Tuning a nanobody against the ragweed protease Amb a 11

The target is Amb a 11.0101, a cysteine protease and pollen allergen of common ragweed, Ambrosia artemisiifolia.

Target sequence: GSAPGSIDTDPNKDFIYANVTKIPDKVDWREKNAVTDVKGQGGCGSCWAFAAVVALEGINAIRTGKLVKFSEQQLVDCDMTNAGCDGGLMEPAFTYVIKHGGIAPEASYPYVGKRETCDKAKIKDVLKIDGRQNVPGLDEEALRKAVAHQPVATGIQLSGHGLQFYSEGVYTGDCGTEPNHGVGIVGYGENEKGIKFWTVKNSWGPTWGEKGYIHLQRGARKEGLCGVAMHSSFPIMNDPNPPKDDPNGPKDDPDAPKDPKF

The site combines a helix bearing Met90, Pro92, Thr95 and Lys99, strand residues such as Gly155 and His181, and loops that include Asp10, Asn12, Thr81, Leu89 and His231. The binder is a nanobody of 119 residues.

Starting binder: EVQLVESGGGVVQPGGSLRLSCAASGFDLRYYIMSWVRQAPGKGPEWVSSIASLFNFTMYADSVKGRFTISRDNSKNTLYLQMNSLRPEDTALYYCAKDPLFGEDFDRSSQGTLVTVSS

Computed backbone of the complex, before any changes:
Amino acid sequence: GSAPGSIDTDPNKDFIYANVTKIPDKVDWREKNAVTDVKGQGGCGSCWAFAAVVALEGINAIRTGKLVKFSEQQLVDCDMTNAGCDGGLMEPAFTYVIKHGGIAPEASYPYVGKRETCDKAKIKDVLKIDGRQNVPGLDEEALRKAVAHQPVATGIQLSGHGLQFYSEGVYTGDCGTEPNHGVGIVGYGENEKGIKFWTVKNSWGPTWGEKGYIHLQRGARKEGLCGVAMHSSFPIMNDPNPPKDDPNGPKDDPDAPKDPKF
Amino acid sequence: EVQLVESGGGVVQPGGSLRLSCAASGFDLRYYIMSWVRQAPGKGPEWVSSIASLFNFTMYADSVKGRFTISRDNSKNTLYLQMNSLRPEDTALYYCAKDPLFGEDFDRSSQGTLVTVSS
Repeated sequence: GSAPGSIDTDPNKDFIYANVTKIPDKVDWREKNAVTDVKGQGGCGSCWAFAAVVALEGINAIRTGKLVKFSEQQLVDCDMTNAGCDGGLMEPAFTYVIKHGGIAPEASYPYVGKRETCDKAKIKDVLKIDGRQNVPGLDEEALRKAVAHQPVATGIQLSGHGLQFYSEGVYTGDCGTEPNHGVGIVGYGENEKGIKFWTVKNSWGPTWGEKGYIHLQRGARKEGLCGVAMHSSFPIMNDPNPPKDDPNGPKDDPDAPKDPKF
Repeated sequence: EVQLVESGGGVVQPGGSLRLSCAASGFDLRYYIMSWVRQAPGKGPEWVSSIASLFNFTMYADSVKGRFTISRDNSKNTLYLQMNSLRPEDTALYYCAKDPLFGEDFDRSSQGTLVTVSS
């Protein structure tokens, strides 16, 4: 039989933002009503689900204009390619959403902080996505291009006593390049001291870090600080209102992320 | 140039073991989800196992859980599949892949290594 699909040996070959040449110096998707409140995973090792949901909530808000909380519990219970509270990966979570009919709002399938039997009756009013891509690894400029258009799921190494007690400012310390925690990138910028950063949403509640966030120095190393540029991925949701130029179809505008704008 | 070269296949009796290797060049395998995929004669590709550096996470198809073990050696840029308690239905061309997962479309870009389980 024929092989299903294709394996692209060049990870940058079809990166949808590869040809983007103009992007803002700073982006904060919280200011664009594309990021929900900080959530808490509790004692469940479900950071992968929370990271995936940050990206899904983000692209949904950008494409539809509606900020909706989506269900990490559905991913924990129902994504059998991942291991629930024992860990998982954001890329298989996006694939699950593509292949298994979408992801329900949080209100329909609330978080309970432990793996339960998949309850298909709670899967309703779903967000569907059209695909997923990886950001080219070891390329913080490619990552910046992706984040300029949507929140992006990524892995970081979250280790050491100092990072556990992070409270404010741009973190510039070394946390290694062996990612062990899933998070969402919701922006980037530069502080008054000229230090460039990524704005990163964690899932340890709003009392950790800067109201549940950490700002990681951007541009420090090829892997990204804490490995932030090693395992980044994002969902694809086709623009329902693409810029019109001609019947040749949608065209990326390199100047800015497209509507729905805030 | 990205290349994946598989080895270690062969003919083995039911209940036997084989260890497959996949040598990667042109990229660092630790930055990707790496998978083993198999294709039996006359059938479509079947995902077998995946490994990622994030959490050192491993995944297995139900048909191989408890019998197969995926691993890697980052210093040699090499992926492994230890196959124990082999059965005739494990007969297939085995190949490794960068970033394919269960249910995803993909196109084989390597030769693979043939495993034949017969008495």

Everything said here about structure and binding comes from computational prediction, with nothing measured. Numbering is sequential along each chain and follows no antibody scheme. Each round makes its swaps in the running best, initially the starting binder, which has no reliable placement on the target.

Round 1. Does the binder bind better with leucine in place of Asp99 and serine in place of Phe106? Prediction: no, worse. The swaps remove a charge and an aromatic ring from CDR3, the third binding loop. Neither version docks convincingly, so contacts cannot explain the decline.

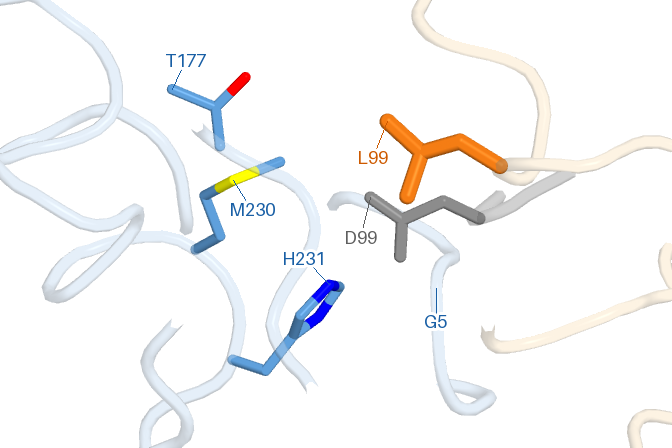
Leucine (orange) in place of Asp99 (gray, overlaid from the old binder), with target residues Gly5, Thr177, Met230 and His231 in blue. Throughout, dashed lines are the polar contacts of just the one model drawn; the description keeps to bonds found in a majority of the models.

Round 2. How would the binder fare with isoleucine in place of Ala52, glutamate in place of both Leu101 and Gly103, and serine in place of Asp105? Prediction: likely worse than the running best. CDR2 gains bulk and CDR3 becomes more negative, but with no settled pose the cause stays open.

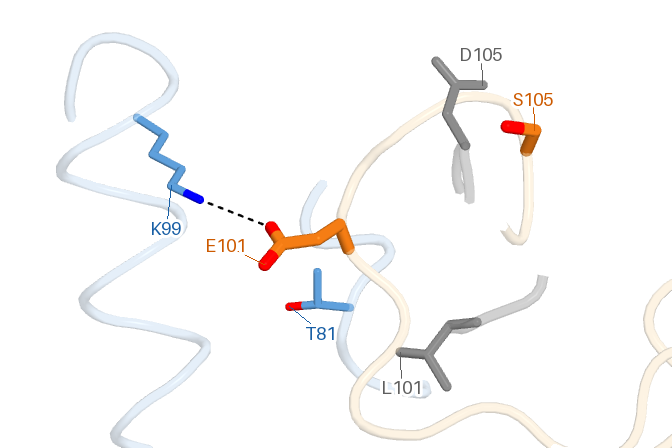
Glutamate in place of Leu101 and serine in place of Asp105, old binder overlaid, with target Thr81 and Lys99.

Round 3. Would passing over tryptophan in place of Phe57 and threonine in place of Asp99 mean missing a better binder? Prediction: no, binding is expected to decline. A larger CDR2 ring and a neutral residue at 99 leave the placement uncertain.

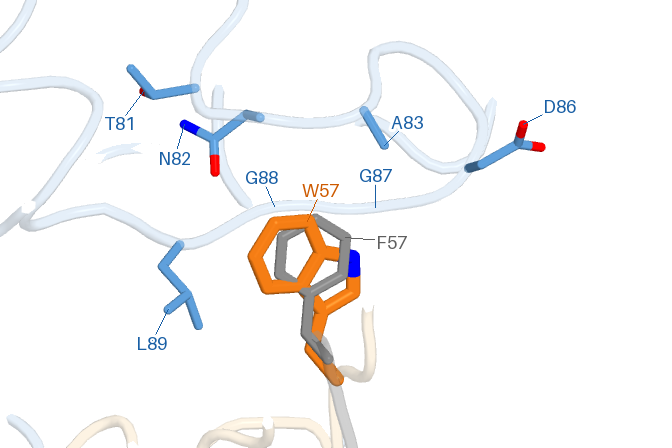
Tryptophan in place of Phe57, with target Ala83, Gly87, Gly88 and Leu89.

Round 4. Is proline in place of Asp99 likely to make the binder stickier? Prediction: no, likely less sticky. Proline restricts the backbone and may hold CDR3 in an unhelpful shape, though there is no dependable pose to check this against.

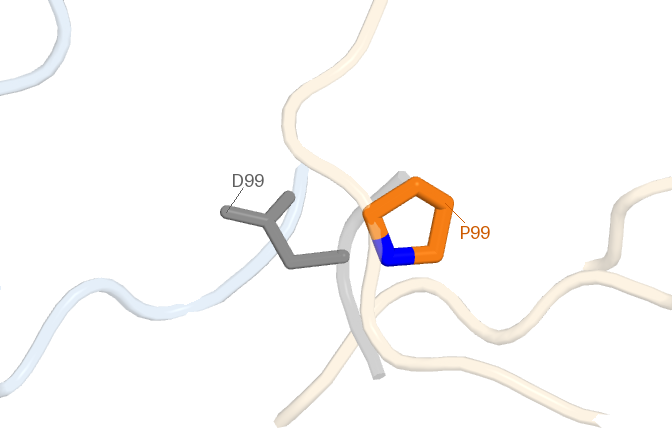
Proline in place of Asp99, old binder overlaid, with no target residue near enough to draw.

Round 5. Would tyrosine in place of Asp105 hurt binding? Prediction: no, likely no real effect. Trading this CDR3 charge for a ring leaves the docking unresolved, and the swap is not kept.

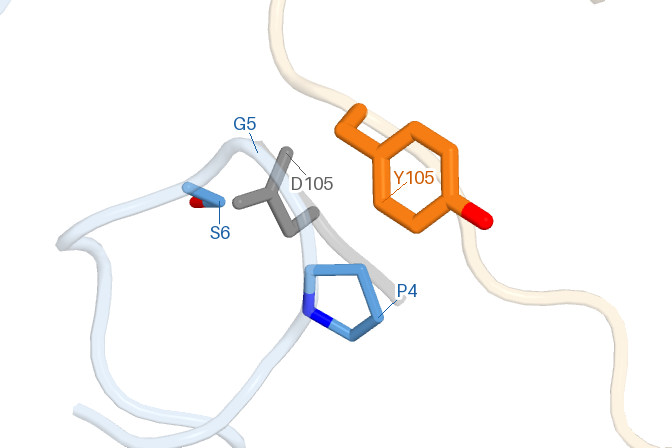
Tyrosine in place of Asp105, with target Pro4, Gly5 and Ser6.

Round 6. Does the complex tighten or loosen with tyrosine in place of Leu54, asparagine in place of Phe55, methionine in place of Asp105 and valine in place of Phe106? Prediction: the modelled complex loosens. Two greasy CDR2 residues become more polar while CDR3 also changes. No trustworthy contacts separate these effects.

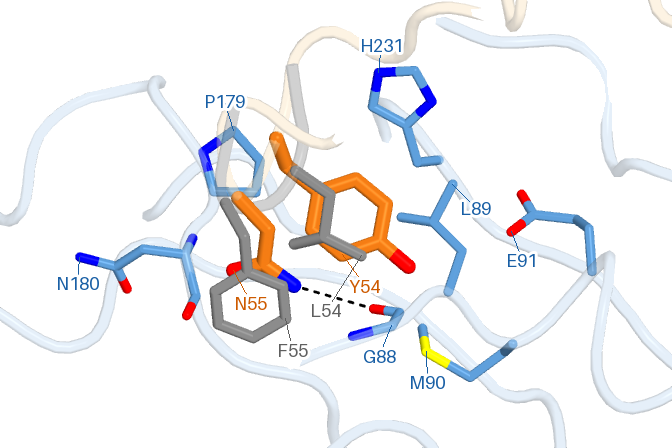
Tyrosine in place of Leu54 and asparagine in place of Phe55, with target Leu89, Met90, Pro179 and His231.

Round 7. Does the binder bind better with tryptophan in place of Lys98? Prediction: no, about the same. A large ring at the base of CDR3 produces no clear binding mode, and the starting binder remains the running best.

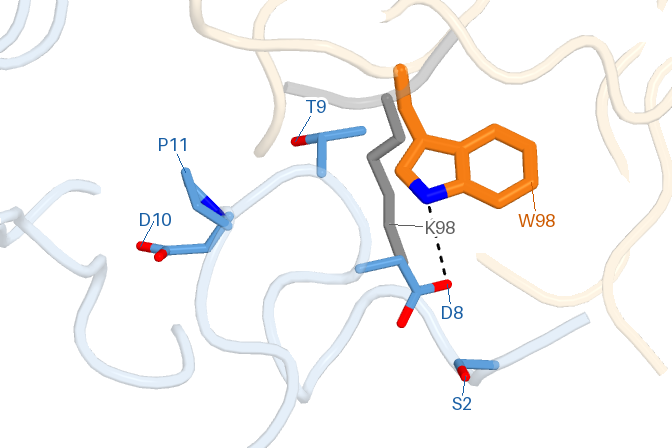
Tryptophan in place of Lys98, with target Asp8, Thr9, Asp10 and Pro11.

Round 8. How would the binder fare with phenylalanine in place of Tyr31 and lysine in place of Thr58? Prediction: likely far better, and both swaps enter the running best. The binder now takes a definite pose. In CDR1, Phe31 rests against target Leu138 and His231 and makes a backbone hydrogen bond to target Asn12. Lys58, at the end of CDR2, has no lasting target contact. Losing the hydroxyl plausibly lets the ring settle on a largely nonpolar patch, but the swaps arrive together, so neither earns sole credit.

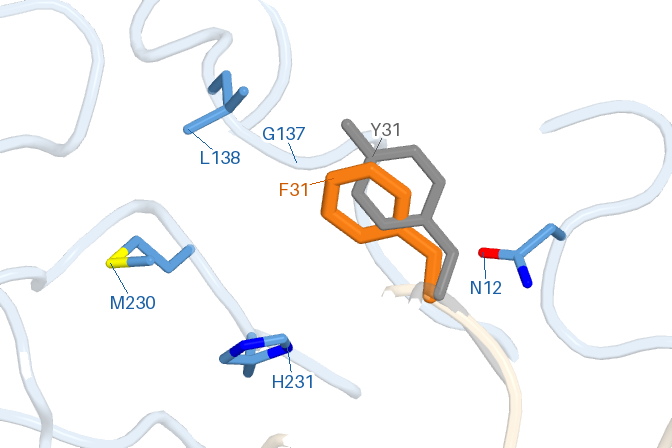
Phenylalanine in place of Tyr31, old binder overlaid, with target Asn12, Leu138 and His231.

Round 9. Would skipping tyrosine in place of Phe31 and alanine in place of Leu101 mean missing a better binder? Prediction: no, computed binding falls sharply. The pose that seats Phe31 on target Leu138 and His231 is no longer reliable. Leu101 only grazes target Thr81 beforehand, which points toward the restored hydroxyl as the cause without proving it.

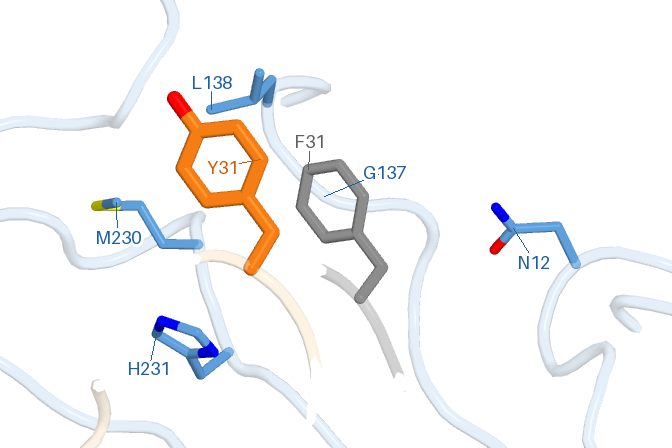
Tyrosine in place of Phe31, with target Asn12, Leu138 and His231.

Round 10. Is the binder likely to be stickier with aspartate in place of Tyr32, phenylalanine in place of Leu54, glycine in place of Leu101 and valine in place of Phe106? Prediction: no, likely far less sticky. In the running best, Tyr32 lies against target Asp10 and Asn12, and Leu54 nestles among target Leu89, Met90, Pro179 and His231. The other two residues make little or no contact. The variant has no clear pose: aspartate may repel target Asp10, and phenylalanine may crowd the space that leucine fills.

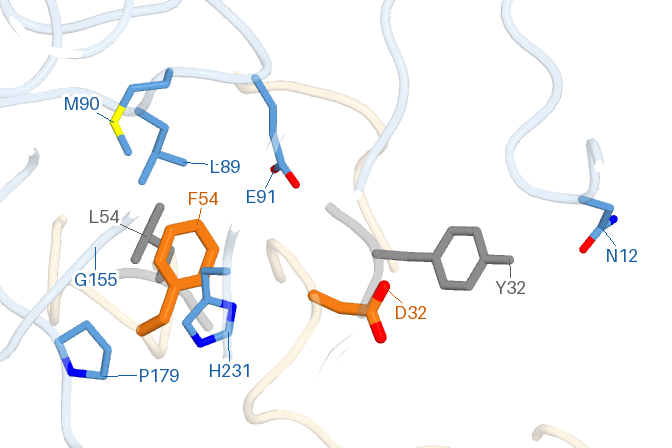
Phenylalanine in place of Leu54 and aspartate in place of Tyr32, with target Asn12, Leu89, Met90 and Pro179.

Round 11. Would valine in place of Ile33 hurt binding? Prediction: yes, it is expected to hurt badly. Ile33, in CDR1, touches target Leu89, Glu91 and Pro92, whereas valine reaches only Pro92. The pose shifts. Binder Phe31 gains contact with target Met230 but loses its hydrogen bond to target Asn12, and binder Tyr32 also leaves Asn12. Isoleucine's one extra carbon apparently helps position the whole loop.

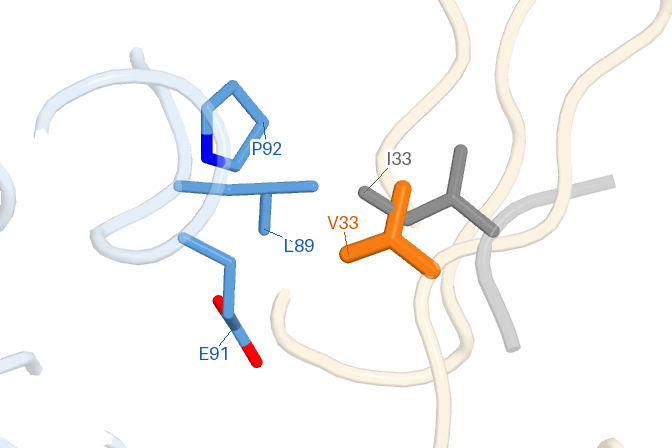
Valine in place of Ile33, with target Leu89, Glu91 and Pro92.

Round 12. Does the complex tighten or loosen with leucine in place of both Tyr32 and Phe57, lysine in place of Leu54 and threonine in place of Glu104? Prediction: the modelled complex loosens greatly. Beforehand, Phe57 covers target Gly87, Gly88 and Leu89, where the glycines expose backbone to a flat ring, while Glu104 has no steady partner. Afterward the placement is uncertain. Removing two contacting rings and putting a charge in Leu54's greasy niche are both plausible causes.

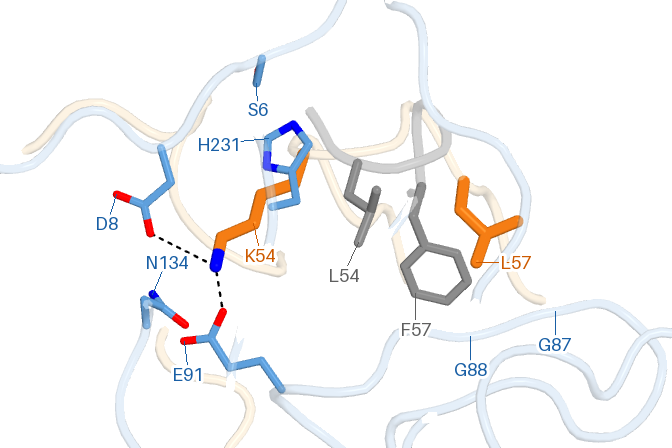
Lysine in place of Leu54 and leucine in place of Phe57, with target Gly87, Gly88, Glu91 and His231.

Round 13. Does the binder bind better with asparagine in place of Phe102? Prediction: yes, better, and this becomes the running best. In CDR3, Phe102 presses on target Thr81, Pro92 and Thr95, while asparagine merely brushes target Thr81 and Lys99. The contacts do not explain the gain, though a smaller polar residue might let the loop sit more easily.

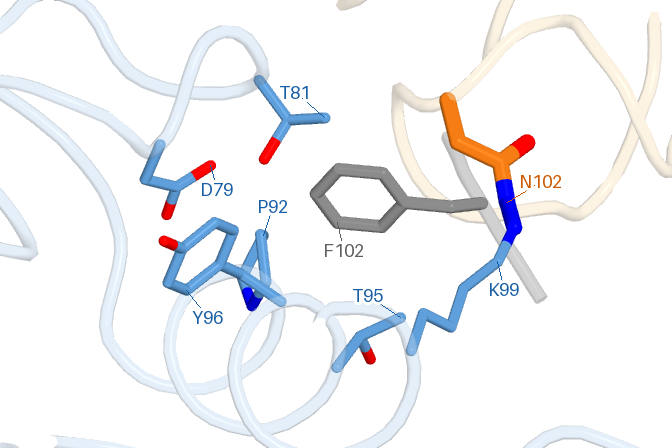
Asparagine in place of Phe102, with target Thr81, Pro92, Thr95 and Lys99.

Round 14. How would the binder fare with glycine in place of Asp99, glutamine in place of both Pro100 and Leu101, and phenylalanine in place of Asn102? Prediction: likely better, and all four swaps are carried forward. Where Pro100 skims target Thr95 and Arg132, Gln100 lies against Thr95 and hydrogen-bonds to it. Gln101 keeps leucine's contact with target Thr81 and adds a hydrogen bond to its backbone. The restored Phe102 also leans on Thr81, and binder position 99 has no steady contact either way. The amides seem to suit this polar edge, perhaps helped by a more flexible loop, but no swap is tested alone.

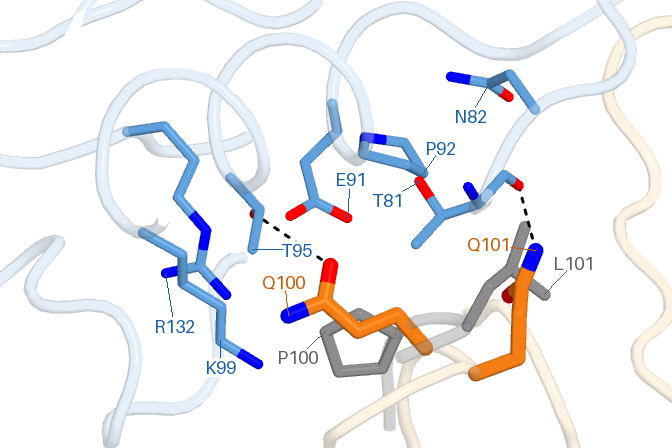
Glutamine in place of both Pro100 and Leu101, with target Thr81, Thr95 and Arg132.

Round 15. Would leaving out aspartate in place of Tyr32 and phenylalanine in place of Leu54 mean missing a better binder? Prediction: no, computed binding drops steeply. Tyr32 now hydrogen-bonds to target Asp10, and Leu54 still fills its niche beside target Met90. Changing just these two is enough to unsettle the pose. Charge repulsion, crowding or both may be responsible.

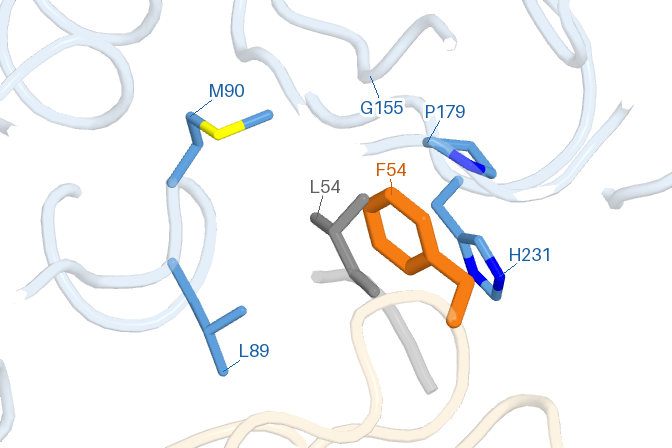
Phenylalanine in place of Leu54, laid onto the earlier pose, with target Leu89, Met90, Pro179 and His231.

Round 16. Is the binder likely to be stickier with lysine in place of Phe57 and aspartate in place of Glu104? Prediction: no, likely far less sticky. In the running best, Phe57 spans target Ala83, Gly87, Gly88 and Leu89, and Glu104 forms a salt bridge with target Lys99. The variant docks unreliably. Lysine probably replaces the flat ring poorly, and the shorter aspartate may fall short of its partner.

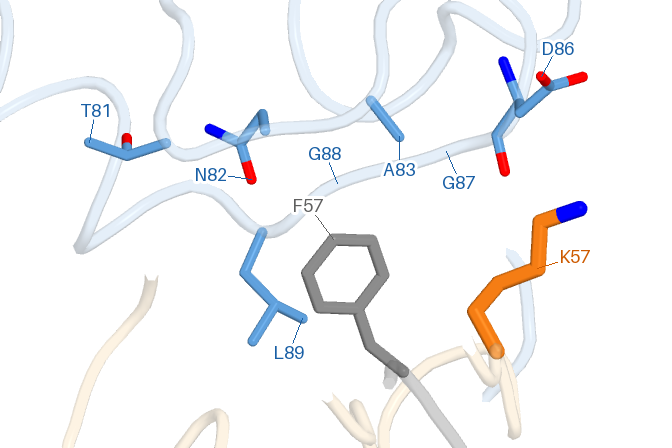
Lysine in place of Phe57, with target Ala83, Gly87, Gly88 and Leu89.

The best design overall comes from round 14. It differs from the start at Phe31, Lys58, Gly99, Gln100 and Gln101, and is predicted to bind far better, with a confidently modelled interface.

Final binder: EVQLVESGGGVVQPGGSLRLSCAASGFDLRFYIMSWVRQAPGKGPEWVSSIASLFNFKMYADSVKGRFTISRDNSKNTLYLQMNSLRPEDTALYYCAKGQQFGEDFDRSSQGTLVTVSS

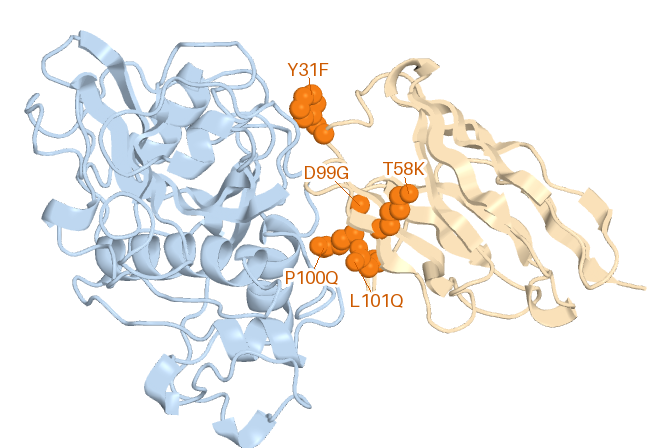
The whole final complex, with the target pale blue, the binder pale orange and the side chains that differ from the start as orange spheres.

What does this target want? The predictions favor a closely fitted nonpolar center. In CDR1, that means phenylalanine at 31 against target Leu138 and His231, and isoleucine at 33 against target Leu89 and Pro92. In CDR2, it means leucine at 54 beside target Met90 and phenylalanine at 57 over the target's glycine pair. Binder Phe55 adds contact with target Met90, Gly155 and Pro179 through Gly182.

Around that center, the favored design offers polar partners: Tyr32 and Lys98 for target Asp10, Gln100 for target Thr95, Gln101 for the backbone of target Thr81, and Glu104 for target Lys99. The clearest predicted warning is against shortening Ile33 to valine. Combined swaps also argue, less directly, against tyrosine at 31, aspartate at 32, a ring or charge at 54, and losing the ring at 57.